Substitutions in a nanobody designed against a Ureaplasma THUMP domain

The target was the THUMP domain of a probable tRNA sulfurtransferase from Ureaplasma parvum serovar 3: KQIIDDLKEVYGIAFICIAYQVDKELSEIQLACKEFINDYEQTFKIEARRSDKSFKYNSMEIKQMCAAYLLQNSPLLKVDVHRPQLLINIEIKYDCAIVYGHK

The starting nanobody (VHH) was: EVQLVESGGGVVQPGGSLRLSCAASGFSISGFIMYWYRQAAGIERELIASILPSGTADYVDSVKGRFTISRDNSENTMYLQMNSLRAEDTGLYYCAAFYYDERGNARYWGQGTLVTVSS

The site centred on a target helix spanning Met60 to Gln72, with neighbouring strands and loops. Along that helix lay nanobody Ile33 (CDR1), Leu52 (CDR2) and Phe98, Tyr100 and Asp101 (CDR3), while framework Tyr37 hydrogen-bonded to target Gln72. Numbering is sequential along each chain and follows no antibody scheme. All structures were predicted, and all binding outcomes were computed from them rather than measured. Each step modified the best design so far, called the reference.

Step 1 combined G31K and Y35W in CDR1, where Gly31 grazed target Gln64 and Tyr35 grazed target Ala68. The variant ranked about level with the reference and was not kept. Trp35 rested more fully against target Ala68 and Lys31 stayed peripheral, so the extra bulk was apparently tolerated without net benefit.

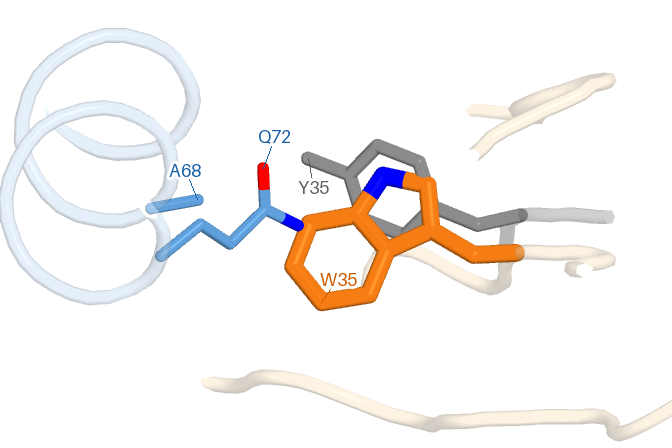
Y35W is shown with target Ala68 and Gln72, with the old side chain gray, the new one orange and target residues blue. Dashes in these pictures mark polar contacts in a single prediction; the text counts only contacts that most of the models share.

Step 2 introduced D58K in CDR2 and E102D and R103D in CDR3. Of the original residues, only Glu102 reached the target, brushing Val81. The variant ranked far worse and could not be placed reliably. Such sparse contacts did not explain the loss, although the charge reversals may have contributed.

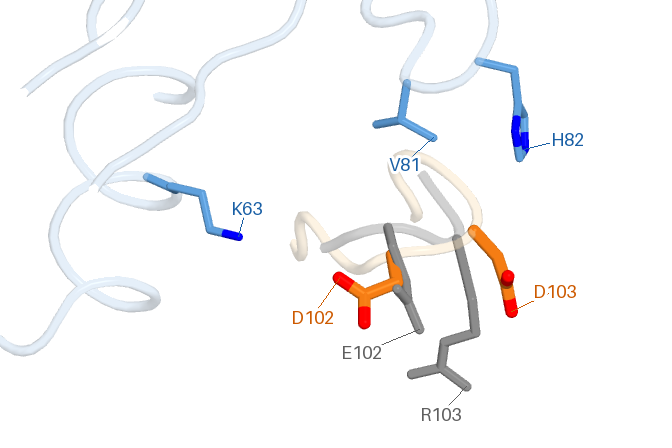
E102D and R103D are shown with target Lys63, Val81 and His82.

Step 3 made F98L, replacing a ring that lay against target Gln64, Ala67, Ala68 and Leu71. This was predicted to weaken binding, and no dependable pose emerged. Small alanine side chains leave room on a helix face, which leucine probably covered less well than a broad ring.

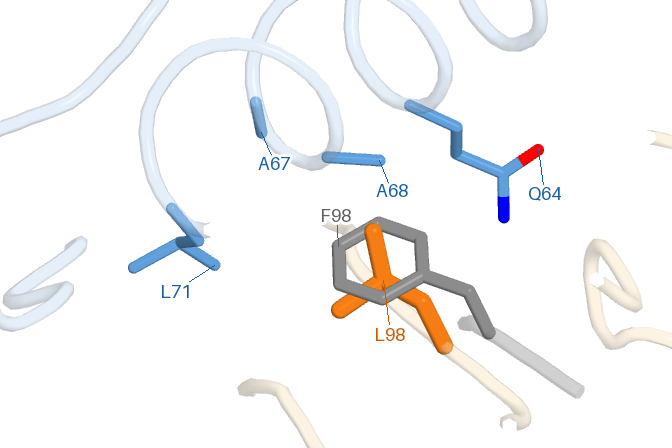
F98L is shown with target Gln64, Ala67, Ala68 and Leu71.

Step 4 replaced the same ring through F98K, alongside Y35F and S54G, at positions that lightly touched target Ala68 and Glu61, respectively. The variant came out far behind in the prediction, with its placement uncertain. Burying a charged lysine against a nonpolar patch was a plausible cause, though not an isolated one.

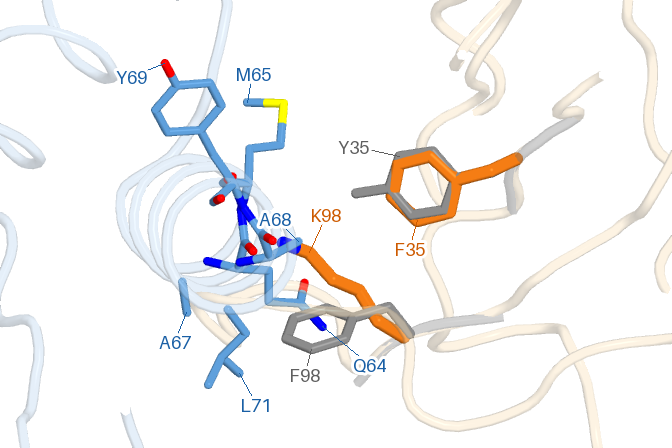
F98K and Y35F are overlaid on the earlier design's pose, near target Gln64, Ala67, Ala68 and Leu71.

Step 5 tested Y100V. Nanobody Tyr100 hydrogen-bonded to the backbone of target Ile46 and nestled among Lys63, Gln64, Ala67, Val79 and Val81. The variant was predicted to bind worse and lacked a reliable pose. Valine has no hydroxyl and was probably too short to span the gap between helix and strands.

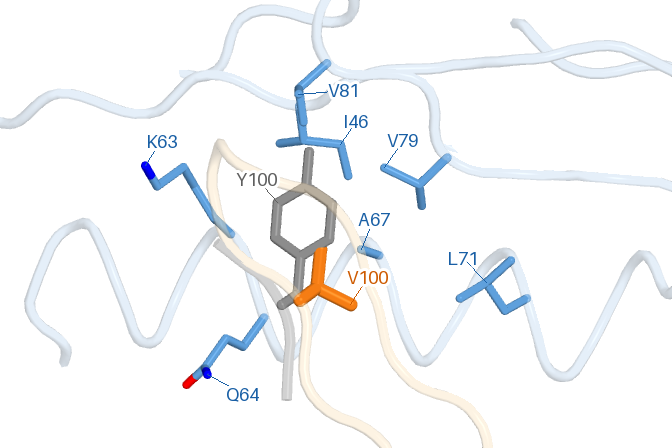
Y100V is shown with target residues including Ile46, Lys63, Ala67 and Val79.

Step 6 paired I33Q with D101M. Nanobody Ile33 sat against target Gln64 and Met65, and Asp101 against target Met60. The pair ranked far worse, and the complex was poorly defined. A polar glutamine may have suited the methionine surface less well, but either substitution could have been responsible.

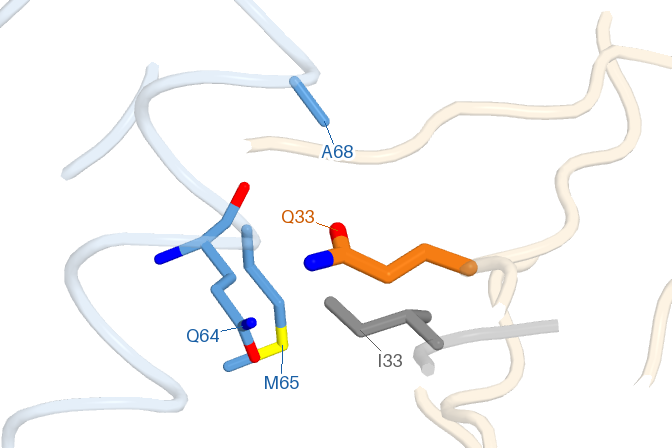
I33Q is shown with target Gln64, Met65 and Ala68.

Step 7 made T56I in CDR2, where the threonine had no consistent target contact. The variant came out ahead in the prediction and became the reference. Nanobody Ile56 now leaned against target Lys56 and Tyr57, suggesting that a larger, nonpolar side chain extended the interface onto this loop.

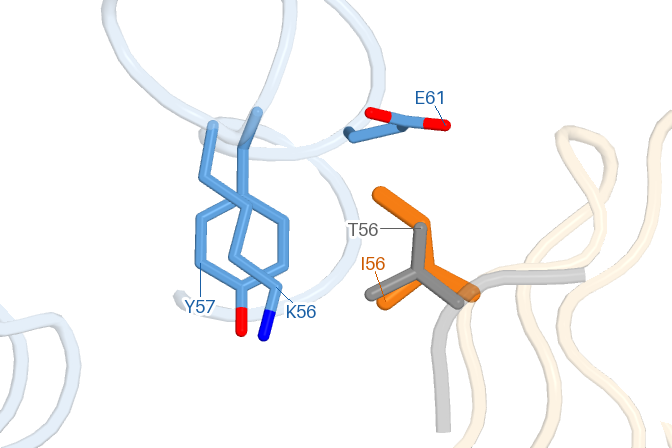
T56I is shown with target Lys56, Tyr57 and Glu61.

Step 8 combined P53L in CDR2 with N105Y and R107I in CDR3. Asn105 rested on target Val79, while Pro53 and Arg107 skimmed target Gln64 and Ala68, respectively. The combination ranked worse. Leu53 and Tyr105 kept their predecessors' contacts and Ile107 had no persistent partner, a difference too small to explain the result clearly.

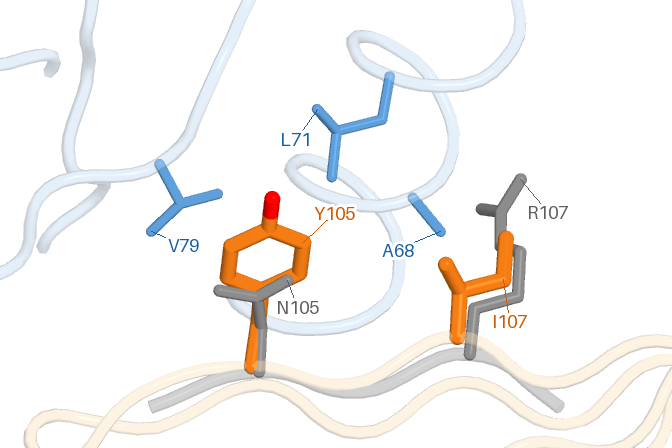
N105Y and R107I are shown with target Ala68, Leu71 and Val79.

Step 9 introduced G31N, Y35R and D101G. In this reference, the Gly31 backbone hydrogen-bonded to target Gln64, Tyr35 grazed target Ala68, and Asp101 met target Met60. Predicted binding was far worse, with no trustworthy pose. A charge near the nonpolar helix face or a more flexible CDR3 could have contributed.

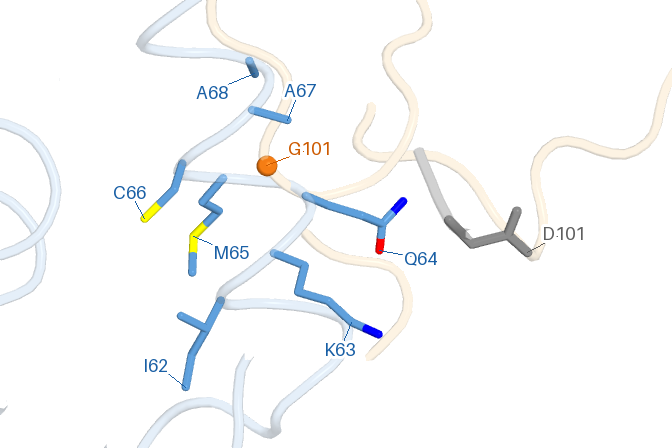
D101G is overlaid on the earlier design's pose, with target Ile62 through Ala68.

Step 10 joined L52Y to R107K. Nanobody Leu52 fitted against target Tyr57, Glu61 and Met65, whereas Arg107 only just reached target Ala68. The pair was predicted to weaken binding greatly and left the placement unresolved. Tyrosine may have been too large for the leucine's space, although it was not tested alone.

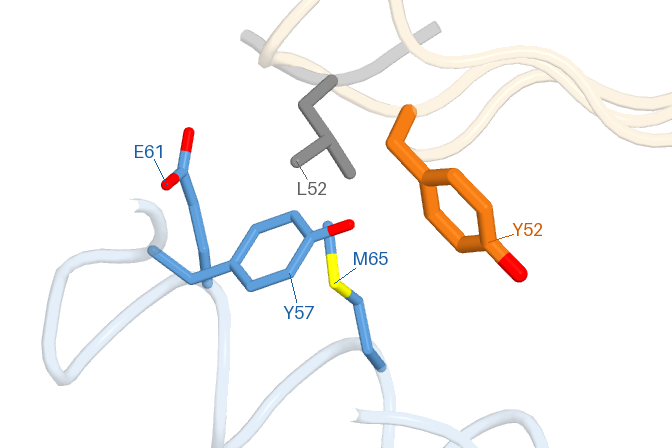
L52Y is shown with target Tyr57, Glu61 and Met65.

Step 11 made F98Y, Y100L and D101I, altering CDR3 residues that together touched the target helix from Met60 to Leu71, as well as Ile46 and Val79. The variant ranked far worse and had no convincing pose. Leucine could not reproduce the tyrosine's side-chain hydrogen bond, one of several possible causes.

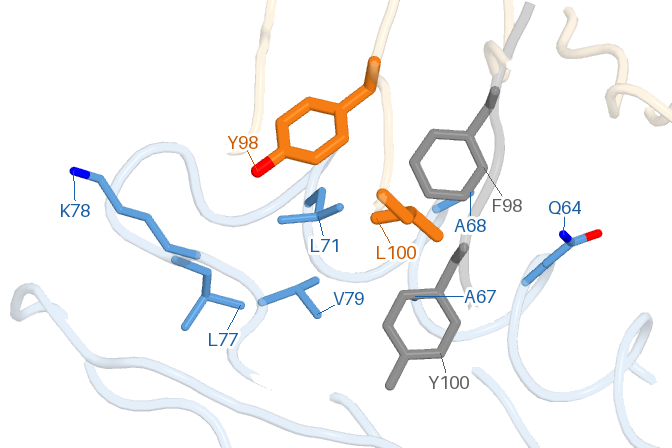
Y100L and F98Y are shown with target residues including Gln64, Ala67, Leu71 and Val79.

Step 12 paired G31T with Y100F, at positions that hydrogen-bonded to target Gln64 and the Ile46 backbone, respectively. This variant fell far behind in the prediction, and its orientation was uncertain. Phenylalanine keeps the ring but lacks the hydroxyl, so the bond to Ile46 may have mattered, though threonine could also have disturbed CDR1.

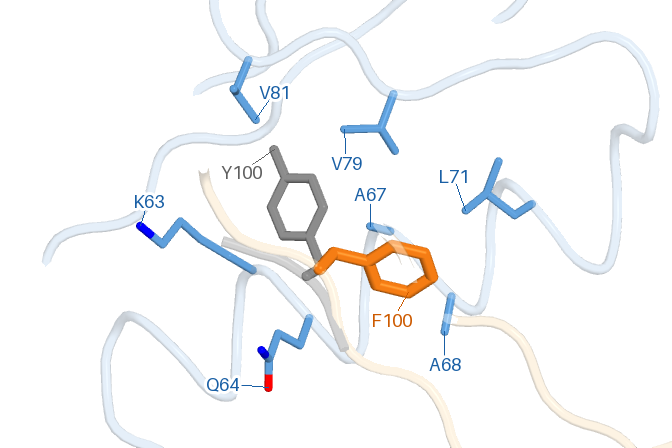
Y100F is shown with target residues including Lys63, Gln64, Ala67 and Val79.

Step 13 combined P53Y, S54N and N105F. Pro53 brushed target Gln64, Ser54 hydrogen-bonded to target Glu61, and Asn105 lay against target Val79. The variant was predicted to bind worse. Asn54 and Phe105 preserved those contacts, Tyr53 settled against target Glu61 and Gln64, and Tyr100 gained contacts with target Gln64 and Val81. However, the Gly31 hydrogen bond disappeared, Ile56 left target Lys56, and Asp101 left target Met60, suggesting that added bulk shifted the interface unfavourably.

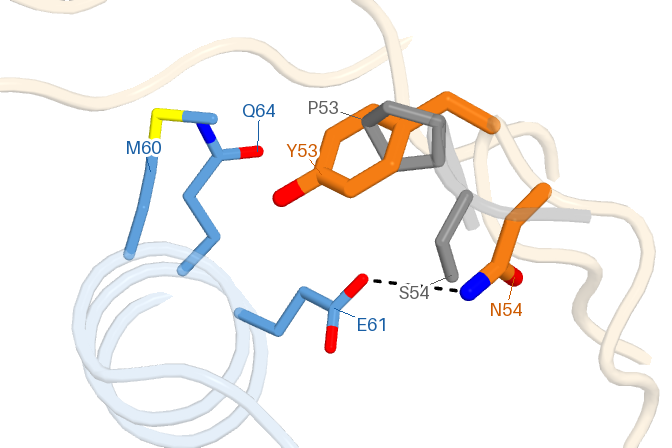
P53Y and S54N are shown with target Met60, Glu61 and Gln64.

Step 14 made S54R and D58H in CDR2, where Ser54 hydrogen-bonded to target Glu61 and Asp58 had no regular partner. The pair was predicted to strengthen binding and was carried forward. Arg54 lay along target Glu61, forming a salt bridge, and hydrogen-bonded to the target Lys56 backbone. His58 rested against and hydrogen-bonded to target Tyr57, while nanobody Ile56 lost touch with target Lys56. Charge pairing, fuller coverage of the tyrosine or both could explain the gain.

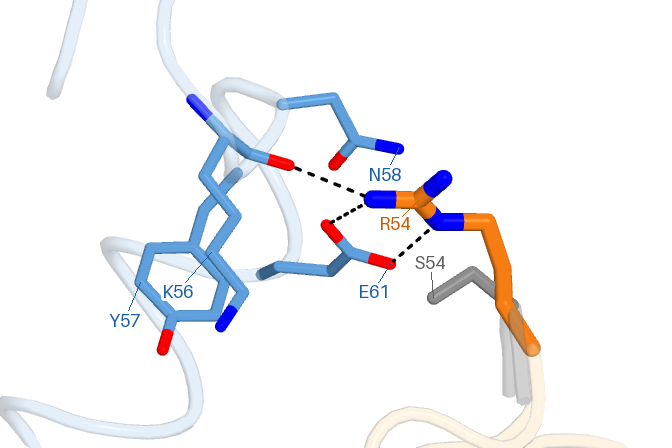
S54R is shown with target Lys56, Tyr57, Asn58 and Glu61.

Step 15 tested D101W at the CDR3 position adjoining target Met60. It ranked worse. Trp101 abandoned that contact and only grazed target Val81, although nanobody Tyr99 now met target Gln64. The large indole probably could not occupy the aspartate's place.

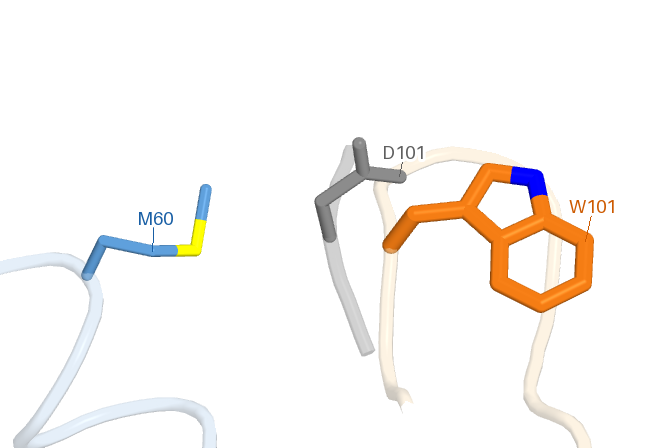
D101W is shown with target Met60.

Step 16 made E102H. In this reference, Glu102 formed salt bridges with target Lys45 and Lys63 but also lay near the like-charged target Glu47. Predicted binding was essentially unchanged, and the reference was retained. His102 merely brushed target Val81, so lost attraction may have been offset by relieved repulsion.

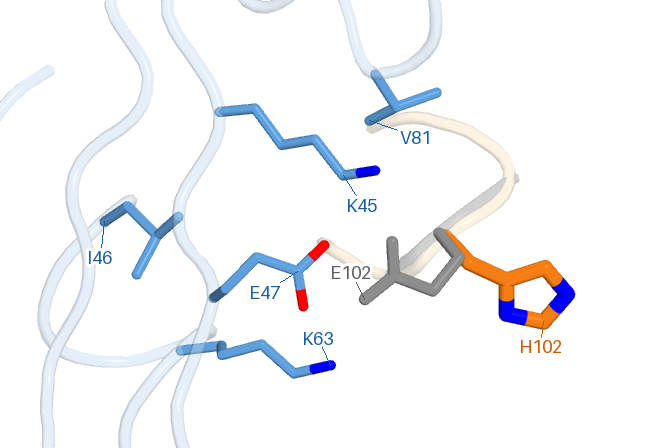
E102H is shown with target Lys45, Ile46, Glu47, Lys63 and Val81.

Step 17 combined Y100V and E102N, replacing the tyrosine bonded to target Ile46 and the glutamate paired with target Lys45 and Lys63. The variant came out far behind in the prediction. Val100 made only glancing contacts, the salt bridges vanished, and Asp101 left target Met60. A backbone hydrogen bond from Asn102 to target His82 and contact between His58 and target Leu26 did not compensate. Given step 5, losing the tyrosine probably contributed.

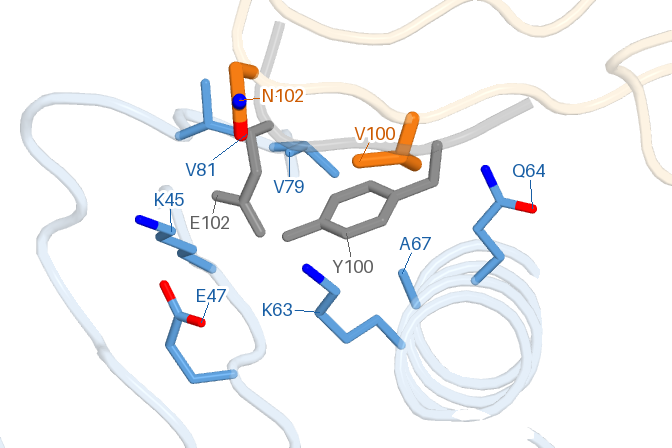
Y100V and E102N are shown with target residues including Lys45, Lys63, Ala67 and Val79.

Step 18 paired R54Q with G104N. Arg54 engaged target Glu61 and the Lys56 backbone, while Gly104 in CDR3 skimmed target Val81. The variant ranked far worse and could not be positioned with confidence. Glutamine cannot form a salt bridge, but replacing glycine may also have strained the loop.

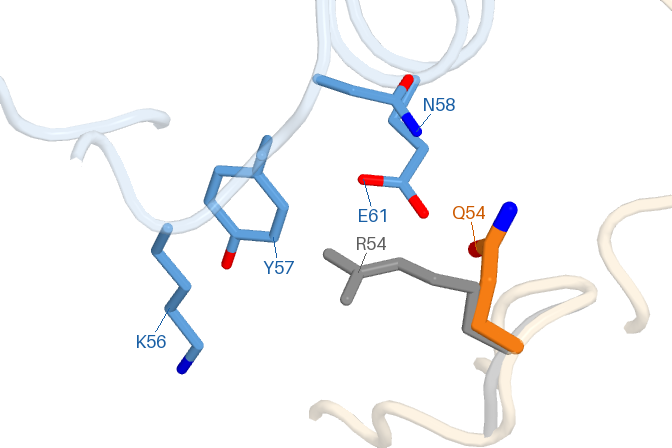
R54Q is overlaid on the earlier design's pose, with target Lys56, Tyr57, Asn58 and Glu61.

Step 19 introduced E102D, R103Y and N105S. Glu102 bridged target Lys45 and Lys63, Arg103 grazed target Val81, and Asn105 rested on target Val79. The variant ranked better and became the reference. Asp102 kept the salt bridge to target Lys63, lost that to Lys45 and remained near Glu47. Tyr103 lightly touched target Val81 and His82, Ser105 stayed on target Val79, and Tyr100 gained contact with target Val81. Shorter side chains may have let CDR3 settle, but no single substitution could be credited.

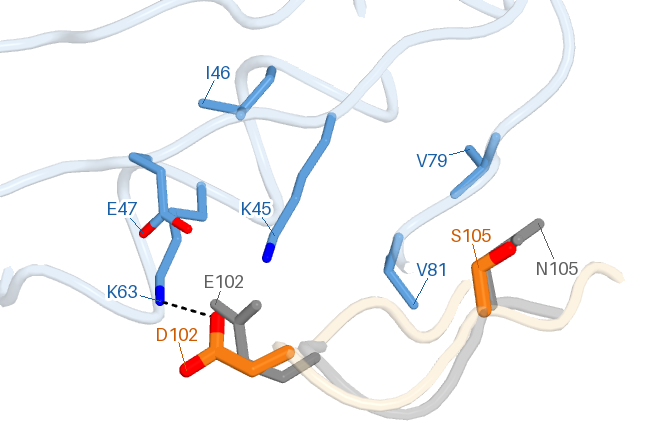
E102D and N105S are shown with target Lys45, Ile46, Glu47, Lys63, Val79 and Val81.

The best design overall carried S54R, T56I, D58H, E102D, R103Y and N105S: EVQLVESGGGVVQPGGSLRLSCAASGFSISGFIMYWYRQAAGIERELIASILPRGIAHYVDSVKGRFTISRDNSENTMYLQMNSLRAEDTGLYYCAAFYYDDYGSARYWGQGTLVTVSS

It ranked far better than the starting nanobody, and its interface was predicted with moderate confidence.

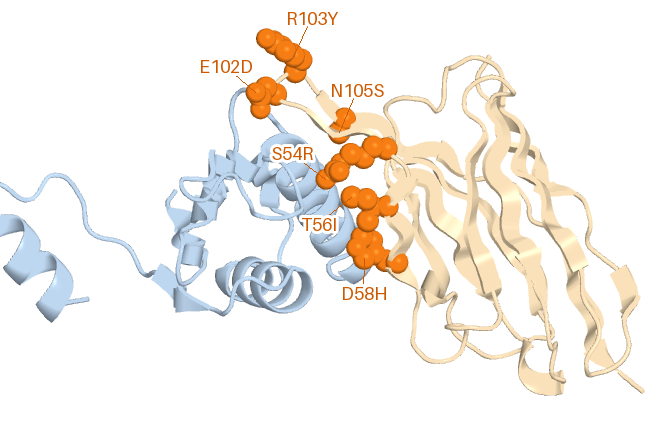
The whole final complex is shown with the target pale blue, the nanobody pale orange and side chains that differ from the start as orange spheres.

Against this target, the predictions favoured an aromatic core in CDR3, with Phe98 covering target Ala67, Ala68 and Leu71, and Tyr100 reaching between helix and strands to the target Ile46 backbone. Smaller aliphatic residues ranked worse at either position. Nonpolar Ile33 and Leu52 flanked target Met65, and compact Asp101 suited target Met60 better than tryptophan did. In CDR2, the predictions favoured hydrophobic Ile56 beside target Tyr57 and, as a pair, cationic Arg54 facing target Glu61 and hydrogen-bonding His58 facing target Tyr57. Nanobody Asp102, Tyr103 and Ser105 were favoured as a group, although a charge at position 102 appeared dispensable.

Besides shrinking the aromatic core, the changes to avoid in the nanobody appeared to be a charge at position 35 or 98, a polar residue at 33, extra bulk at 52, 53 or 105, and loss of the Arg54 charge or the Tyr100 hydroxyl. These cautions remained tentative, because each came from variants with several substitutions.